The target is a DUF2730 domain-containing protein from Rhodobium orientis, and the binder is a 79-residue minibinder.

Target sequence: MMLDEFKTWVGTIGGGLGAVSVVYTWLTSRSATNAAELQKHSELLTETTRRVDAIEGEMRHLPDKDTVHKMELAMAEIRGELGQMSASAQATQRTVQRIEAHLLDKEK

Starting binder sequence: MLDKIEKITDLAEEMGAASESEESLQTLLTILPGLGTLAEEAGALDPSKAAEAAKVGAKIAEVQVKVAAKKAKVKHHNS

Folding the sequences together gives this model.
Amino acid sequence: MMLDEFKTWVGTIGGGLGAVSVVYTWLTSRSATNAAELQKHSELLTETTRRVDAIEGEMRHLPDKDTVHKMELAMAEIRGELGQMSASAQATQRTVQRIEAHLLDKEK
Amino acid sequence: MLDKIEKITDLAEEMGAASESEESLQTLLTILPGLGTLAEEAGALDPSKAAEAAKVGAKIAEVQVKVAAKKAKVKHHNS
């Protein structure tokens, strides 16, 4: 029991520090512009959406249904925002692909 | 998105403070790590909000400590 809570706690602290580290790395890696960066962003959106689903599943085990309802409303708003980000990322990927095709055509 | 994660964290903090059920407190300790990772992912998705993401993540960690301490207190009384 204590060991299981410790593993959960260590994972949470590591996750929080990882968030800061990932954001710092993105800010310093801006020299890489391209489909690879957009693909990583799209993969992150997919992972984030799956996490929202997992958290909602765990919330259903809580006994205070009024508070859970408020939490679920906030989660639904997050899911809507992720959906809009995903649509925007797909539109950006298509634009980048058109620019790349145009640039390759100009090399003639 | 970070504002909604913070709202959920505040709700979890209130529920943890009011709860006398080990089961409910354990479920909160299962949810809170996920919220921490979600805040990390939100900051990674929008780097202009990196400072806000770090602040929300720290708040989640603080609430985890409070809930874990409350669960230990409740467990001691129940054993």

The structures and binding outcomes below are computed, the outcomes being scored from predicted interfaces; nothing here is measured.

## Mutant 1: L28I/E40S/L45I/A50Q

The starting binder is the first template. Three edits fall on binder helix 2: L28 packs on target L62, E40 on target G18, and L45, near the helix end, on target H41, L44, L45, T48 and M85. A50, on helix 3, has no steady target contact.

Summary line: L28I/E40S/L45I/A50Q and predicted binding to the target. Direction: downward.

The template is unchanged. I28 keeps only a marginal contact with target L62, and S40 shifts to target A19. I45 still packs on target L44, L45 and T48, and its backbone hydrogen-bonds to target H41, but its contact with M85 is gone. A likely reason is that the branched isoleucines fill these nonpolar sites less well than leucine, although the edits are not separated.

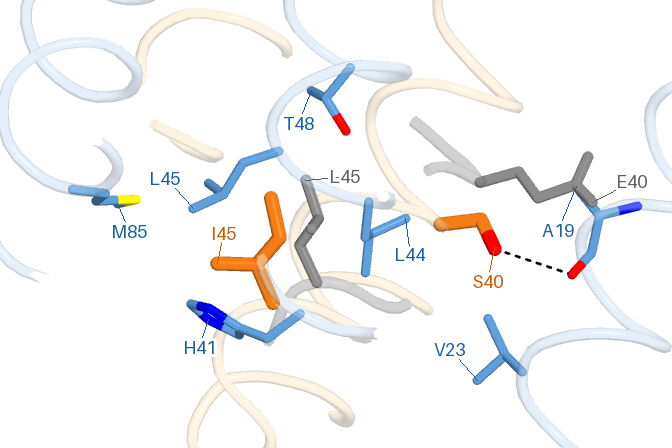
L45I and E40S with target residues A19, H41, L44, L45, T48 and M85 (old side chains gray, new ones orange, target residues blue). Dashes in these pictures mark polar contacts in a single prediction; only those that persist from model to model count as bonds in the text.

## Mutant 2: I5L/T27A/L45I/Q64E

I5, on binder helix 1, only grazes target I78. T27, on helix 2, packs on target L62, and L45 covers target H41, L44, L45, T48 and M85. Q64, on helix 3, lies away from the target.

I5L/T27A/L45I/Q64E vs. the running best: predicted weaker.

The template stays as it was. L5 now packs properly on target I78, but A27 has little left of its contact with L62, and I45 again loses H41 and M85. Nearby, binder I8 no longer packs on target M59, nor T30 on E58. The gain at position 5 apparently does not offset the thinner packing along helix 2, where A27 is a smaller side chain than threonine.

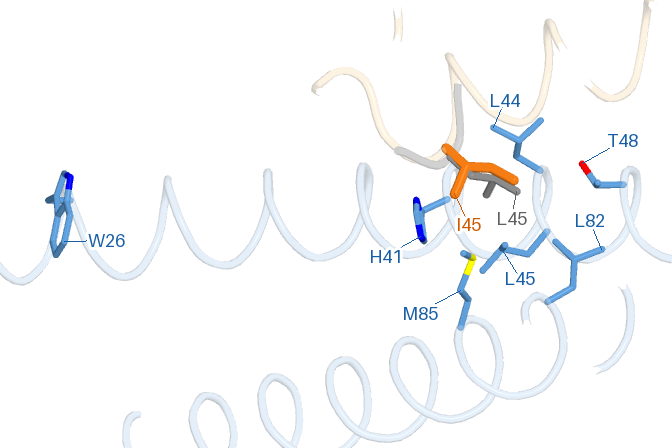
L45I beside target residues H41, L44, L45, T48 and M85.

## Mutant 3: T27S/K75G

T27 is again edited at its contact with target L62, this time to another small hydroxyl residue. K75, near the binder's C-terminus on helix 3, has no steady contact with the target.

T27S/K75G — predicted call: far worse.

The template is retained. The model does not place this mutant reliably, so no new contacts can be read. Serine keeps the hydroxyl of threonine but lacks its methyl group, so lost nonpolar contact with L62 may contribute. That seems a small change for so large a predicted drop, and the contacts do not explain its size; K75G may also matter.

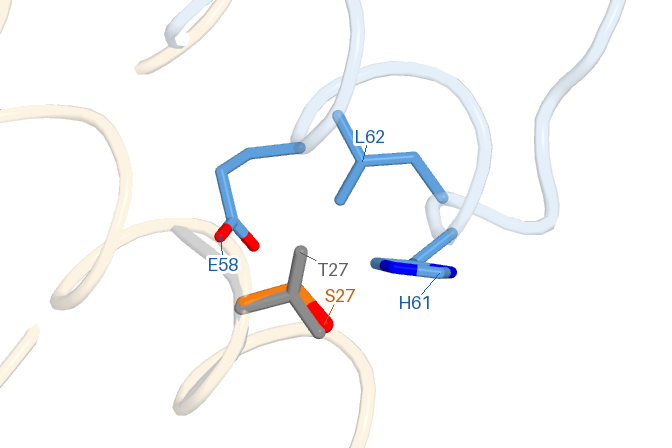
T27S, laid onto the earlier design's pose, near target residues E58, H61 and L62.

## Mutant 4: E41M/L45A

Both edits lie near the end of binder helix 2, one turn apart. E41 packs on target L44, T48 and R51 and forms a salt bridge with R51, despite sitting close to the like-charged E47. L45 packs on target H41, L44, L45, T48 and M85.

Summary line: E41M/L45A and predicted binding to the target. Direction: sharply downward.

The edits are not carried forward. No dependable binding pose emerges, so the replacement contacts remain unknown. Methionine cannot form the salt bridge with R51, and alanine is too small to cover the surface that L45 covers. Either loss could be costly, and this mutant does not tell them apart.

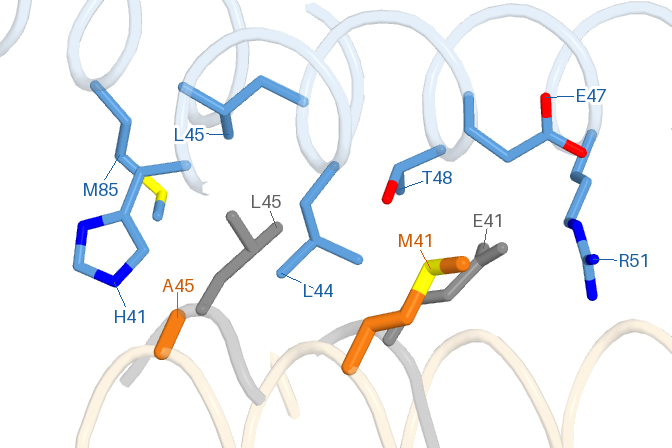
E41M and L45A with target residues H41, L44, L45, E47, T48, R51 and M85.

## Mutant 5: T30Q/L35A/E40D/K75P

Along binder helix 2, T30 packs on target E58, L35 on target I55 and E40 on target G18. K75, on helix 3, has no steady target contact.

T30Q/L35A/E40D/K75P vs. the running best: predicted far weaker.

The template does not change. The prediction gives no trustworthy placement of the mutant on the target. L35A removes most of a nonpolar side chain that faces I55, which is a plausible contribution. Proline can also disrupt a helix, so K75P may act through the binder's own fold, and the result cannot be assigned to one edit.

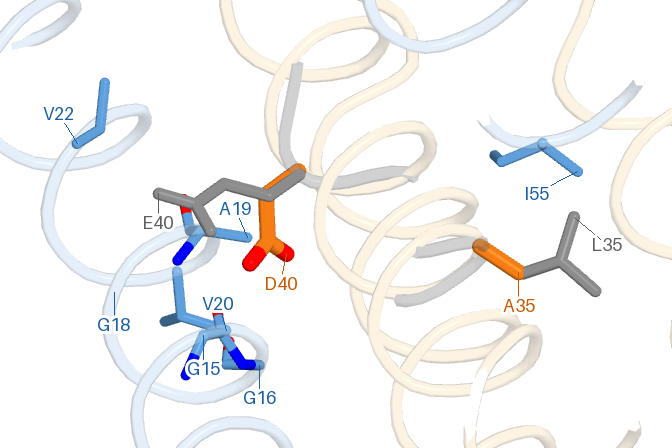
E40D and L35A, laid onto the earlier design's pose, with target residues G16, G18, A19 and I55.

## Mutant 6: G34F/T37W

G34 and T37 are neighbors on the target-facing side of binder helix 2. G34 lightly touches target R51 and I55, while T37 packs on R51.

G34F/T37W — predicted call: far worse.

The template is kept. The mutant has no reliably modelled interface, so whether either aromatic ring finds a partner is unknown. The likely difficulty is size: two large rings replace a glycine and a threonine where the helix already lies close to the target. Which of them does more harm is not resolved.

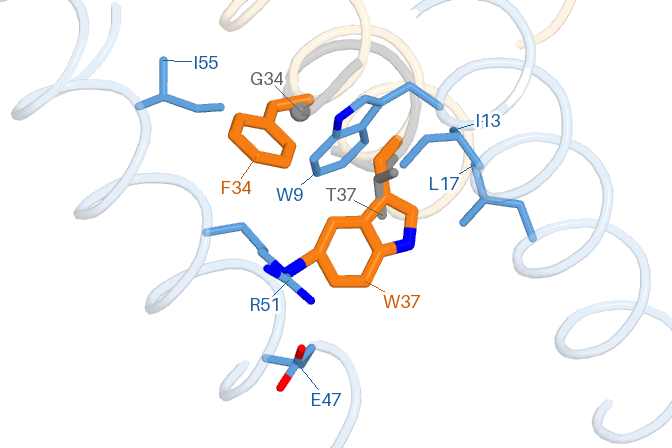
T37W and G34F near target residues E47, R51 and I55.

## Mutant 7: A12I/T37I

A12, on binder helix 1, barely reaches target M71. T37, on helix 2, packs on target R51.

Summary line: A12I/T37I and predicted binding to the target. Direction: upward.

Both edits are carried forward, and this mutant becomes the template. I12 still makes only a slight contact with M71, and I37 still packs on R51. Elsewhere, E41 gains a hydrogen bond to target T48, while I31 loses its packing on L62 and L35 its packing on I55. The contacts therefore do not clearly explain the gain. One possibility is that isoleucine offers more nonpolar surface at both sites without the bulk of an aromatic ring.

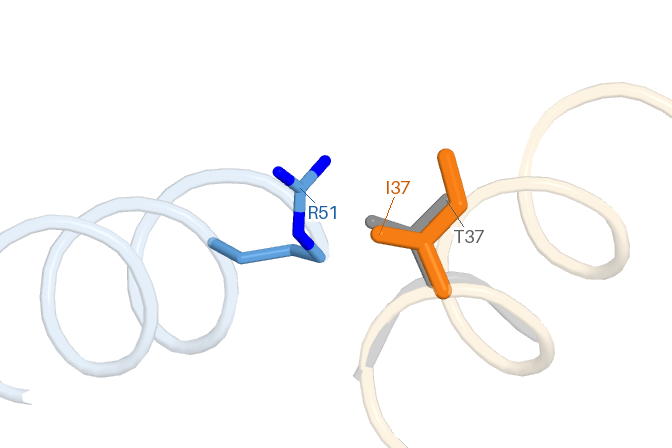
T37I beside target residue R51.

## Mutant 8: I5G/L11M/I31M/E41Q

In the current template, I5 grazes target I78, L11 packs on target T67, K70 and M71, and I31 packs on E58 and M59. E41 packs on L44, T48 and R51, with a hydrogen bond to T48 and a salt bridge to R51.

I5G/L11M/I31M/E41Q vs. the running best: predicted far weaker.

The template stands. M31 regains target L62 and adds a backbone hydrogen bond to E58, and L35 packs on I55 again. M11, however, loses T67, and Q41 keeps L44 and T48 but not R51. Glutamine is close to glutamate in size but uncharged, so the missing salt bridge is a reasonable partial explanation. I5G may also loosen helix 1.

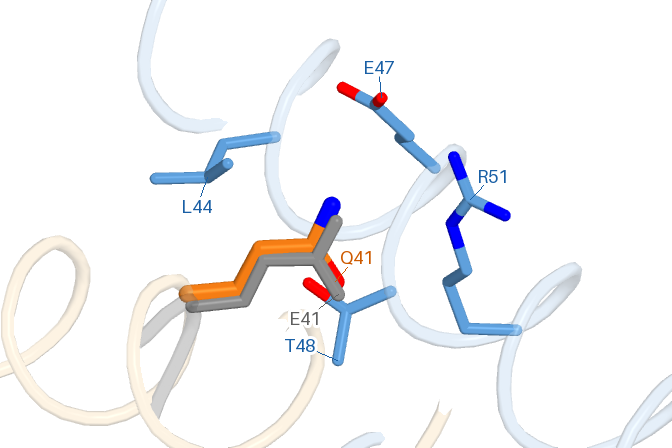
E41Q with target residues L44, E47, T48 and R51.

## Mutant 9: T30H/G34L/E41L/L45M

All four edits are on binder helix 2. T30 packs on target E58, and G34 lightly touches R51 and I55. E41 holds R51 through its salt bridge and also contacts L44 and T48. L45 packs on target L44, L45, T48 and M85.

T30H/G34L/E41L/L45M — predicted call: far worse.

No edit is kept. L34 gains packing on target A54 and I55, but H30 barely meets E58, L41 loses R51, and M45 keeps only L45 and M85. Added nonpolar contact at position 34 does not rescue the mutant. The loss of charge pairing with R51 is again a likely contributor, alongside the reduced coverage by M45.

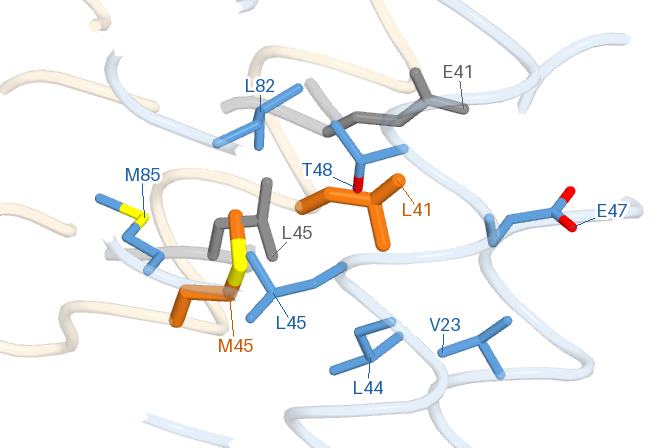
L45M and E41L with target residues L44, L45, E47, T48 and M85.

## Mutant 10: L11F/L28Q/L38R/E41K

L11 packs on target T67, K70 and M71, L28 on L62, and L38 on V52 and I55. E41 pairs with R51 and contacts L44 and T48.

Summary line: L11F/L28Q/L38R/E41K and predicted binding to the target. Direction: sharply downward.

The template is unaltered. No confident complex is modelled. E41K reverses the charge facing target R51, so attraction probably becomes repulsion, while L28Q and L38R put polar or charged groups at nonpolar contacts. The four effects cannot be ranked.

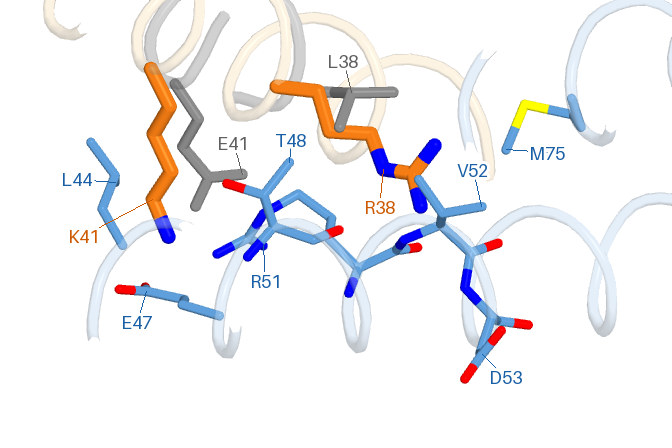
E41K and L38R, laid onto the earlier design's pose, with target residues L44, E47, T48, R51 and V52.

## Mutant 11: K4L/E41H

K4, near the start of binder helix 1, packs on target E77 and I78 and forms a salt bridge with E77. E41 forms the other salt bridge, with R51, at the far end of the interface.

K4L/E41H vs. the running best: predicted far weaker.

The template remains in place. The model offers no firm pose, so the new contacts are not known. Neither leucine nor histidine can replace the original charge pairing, and losing both salt bridges at once is a plausible cause. The separate share of K4L stays open.

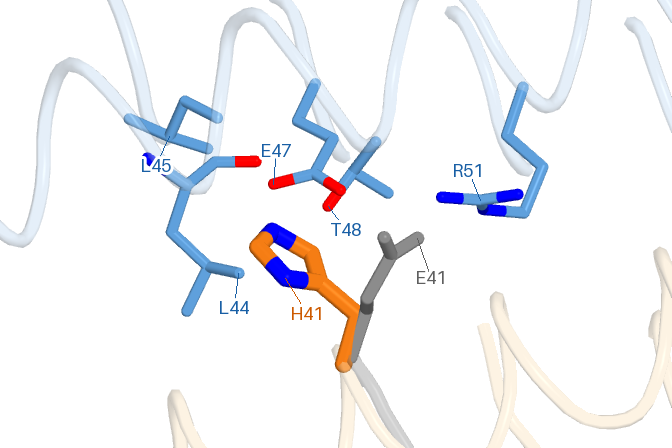
E41H, laid onto the earlier design's pose, with target residues L44, L45, E47, T48 and R51.

## Mutant 12: L35A/L38R/E41H/P47T

L35 lightly touches target I55, L38 packs on V52 and I55, and E41 engages L44, T48 and R51. P47, in the loop after binder helix 2, has no steady target contact.

L35A/L38R/E41H/P47T — predicted call: far worse.

The edits are dropped. Once more the mutant lacks a dependable placement. L38R sets a positive charge against a nonpolar patch with target R51 close by, which is probably unfavorable. L35A and E41H remove further contacts, so no single edit can be blamed.

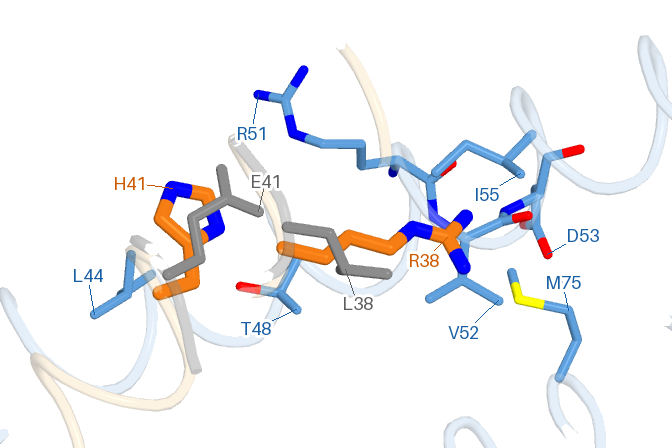
E41H and L38R, laid onto the earlier design's pose, with target residues L44, T48, R51, V52 and I55.

## Mutant 13: M1K/A44G

M1, at the binder's N-terminus, packs on target I78 and L82, and its backbone hydrogen-bonds to E81. A44, on helix 2, barely touches target L44.

Summary line: M1K/A44G and predicted binding to the target. Direction: sharply downward.

The template carries on unchanged. The mutant's interface is not resolved with confidence. Lysine is less suited than methionine to the nonpolar surface of I78 and L82, and glycine tends to weaken a helix. Either could contribute.

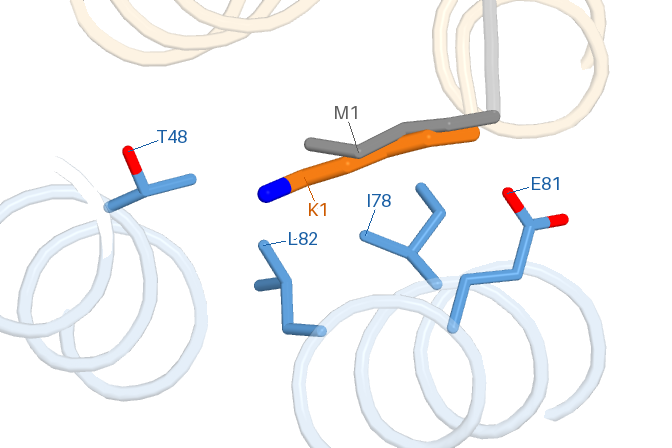
M1K, laid onto the earlier design's pose, with target residues I78, E81 and L82.

## Mutant 14: I5E/E41Y

I5 grazes target I78. E41 contacts L44, T48 and R51, including the salt bridge.

I5E/E41Y vs. the running best: predicted far weaker.

The template holds. E5 still only brushes I78. Y41 packs on target L44, E47 and T48 but no longer engages R51, and neighboring L45 loses T48 and M85. Tyrosine supplies contact area without the negative charge, which suggests that area alone is not enough at position 41; I5E may add to the loss.

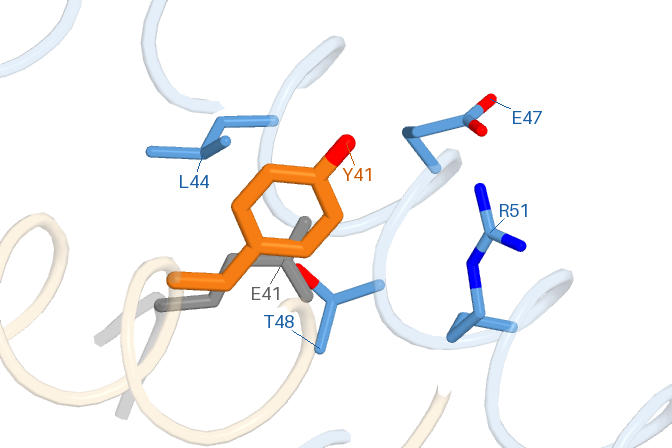
E41Y with target residues L44, E47, T48 and R51.

## Mutant 15: L38W/P47W

L38 packs on target V52 and I55 from the middle of the helix 2 interface. P47 lies in the following loop, without a steady target contact.

L38W/P47W — predicted call: far worse.

Neither edit is adopted. The prediction finds no reliable pose. Tryptophan is nonpolar enough for this patch but much larger than leucine, so crowding at position 38 is a reasonable inference. An effect of P47W is not excluded.

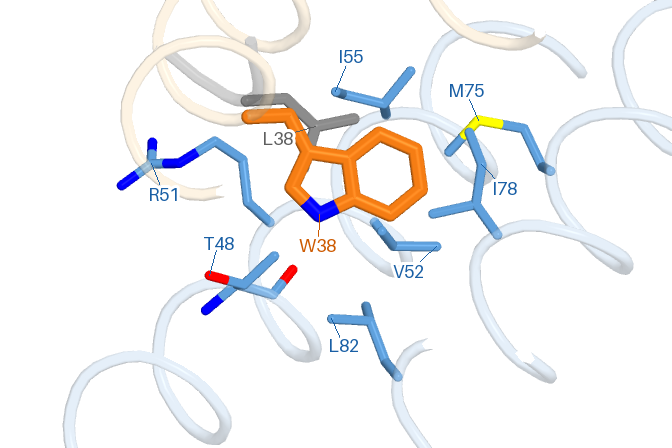
L38W, laid onto the earlier design's pose, with target residues R51, V52, I55 and M75.

## Mutant 16: K4Y/S24D/P33G/A54E

K4 packs on target E77 and I78 and pairs with E77. S24, at the start of binder helix 2, packs on target P63. P33, on helix 2, and A54, on helix 3, have no steady target contact.

Summary line: K4Y/S24D/P33G/A54E and predicted binding to the target. Direction: upward.

All four edits enter the template. Y4 gives up the salt bridge but packs on target A74 as well as E77 and I78. D24 stays on P63, and I31 regains L62, while M15 loses D64 and E41 its hydrogen bond to T48. The broad aromatic side chain at position 4 may compensate for the lost charge pairing, but the other three edits could share the credit.

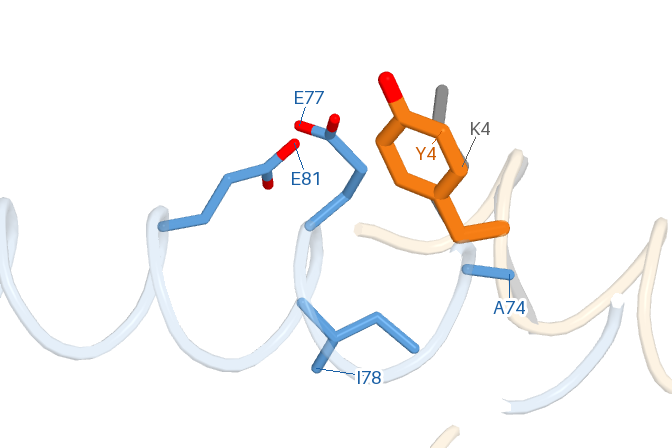
K4Y with target residues A74, E77, I78 and E81.

## Final design

The last template is the best design overall. It combines A12I/T37I with K4Y/S24D/P33G/A54E, and its predicted binding is far stronger than that of the starting binder.

Final binder sequence: MLDYIEKITDLIEEMGAASESEEDLQTLLTILGGLGILAEEAGALDPSKAAEAEKVGAKIAEVQVKVAAKKAKVKHHNS

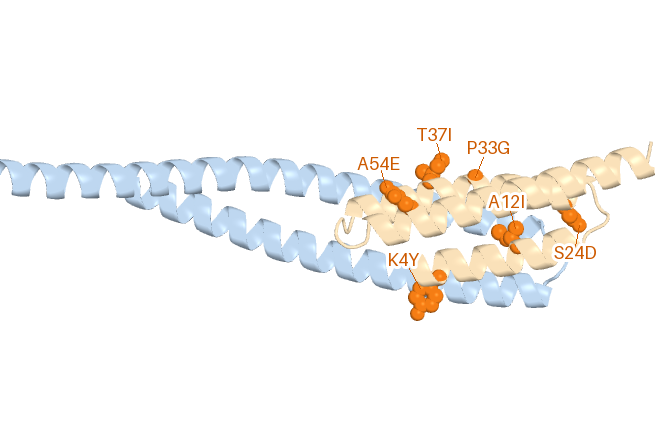
The whole final complex, with the target pale blue, the binder pale orange and the side chains that differ from the start shown as orange spheres.

## What this target wants from a binder

The predictions favor two binder helices that present mostly nonpolar side chains. On the first, M1 and Y4 cover target I78 and its neighbors, while I8 and L11 pack around M71. On the second, L28 and I31 meet L62, L38 meets V52 and I55, and L45 covers L44, L45 and M85. Leucine is the safest choice at 38 and 45: every replacement tried there sits in a weaker mutant, though always alongside other edits.

Position 41 favors glutamate, which pairs with target R51. Neutral, aromatic and positively charged replacements all appear in far weaker mutants, again never alone. Position 4 is more tolerant of losing its charge: tyrosine occurs in an improved mutant, leucine in a poor one that also lacks E41. At position 37, isoleucine fits the favored pattern and tryptophan does not, and threonine remains the better-supported choice at 27.

The predictions advise against charge on the V52/I55 patch, large aromatics at 34, 37 or 38, and trimming the leucines that cover the target. Edits away from the interface are not automatically harmless, because several accompany large losses that the contacts do not explain.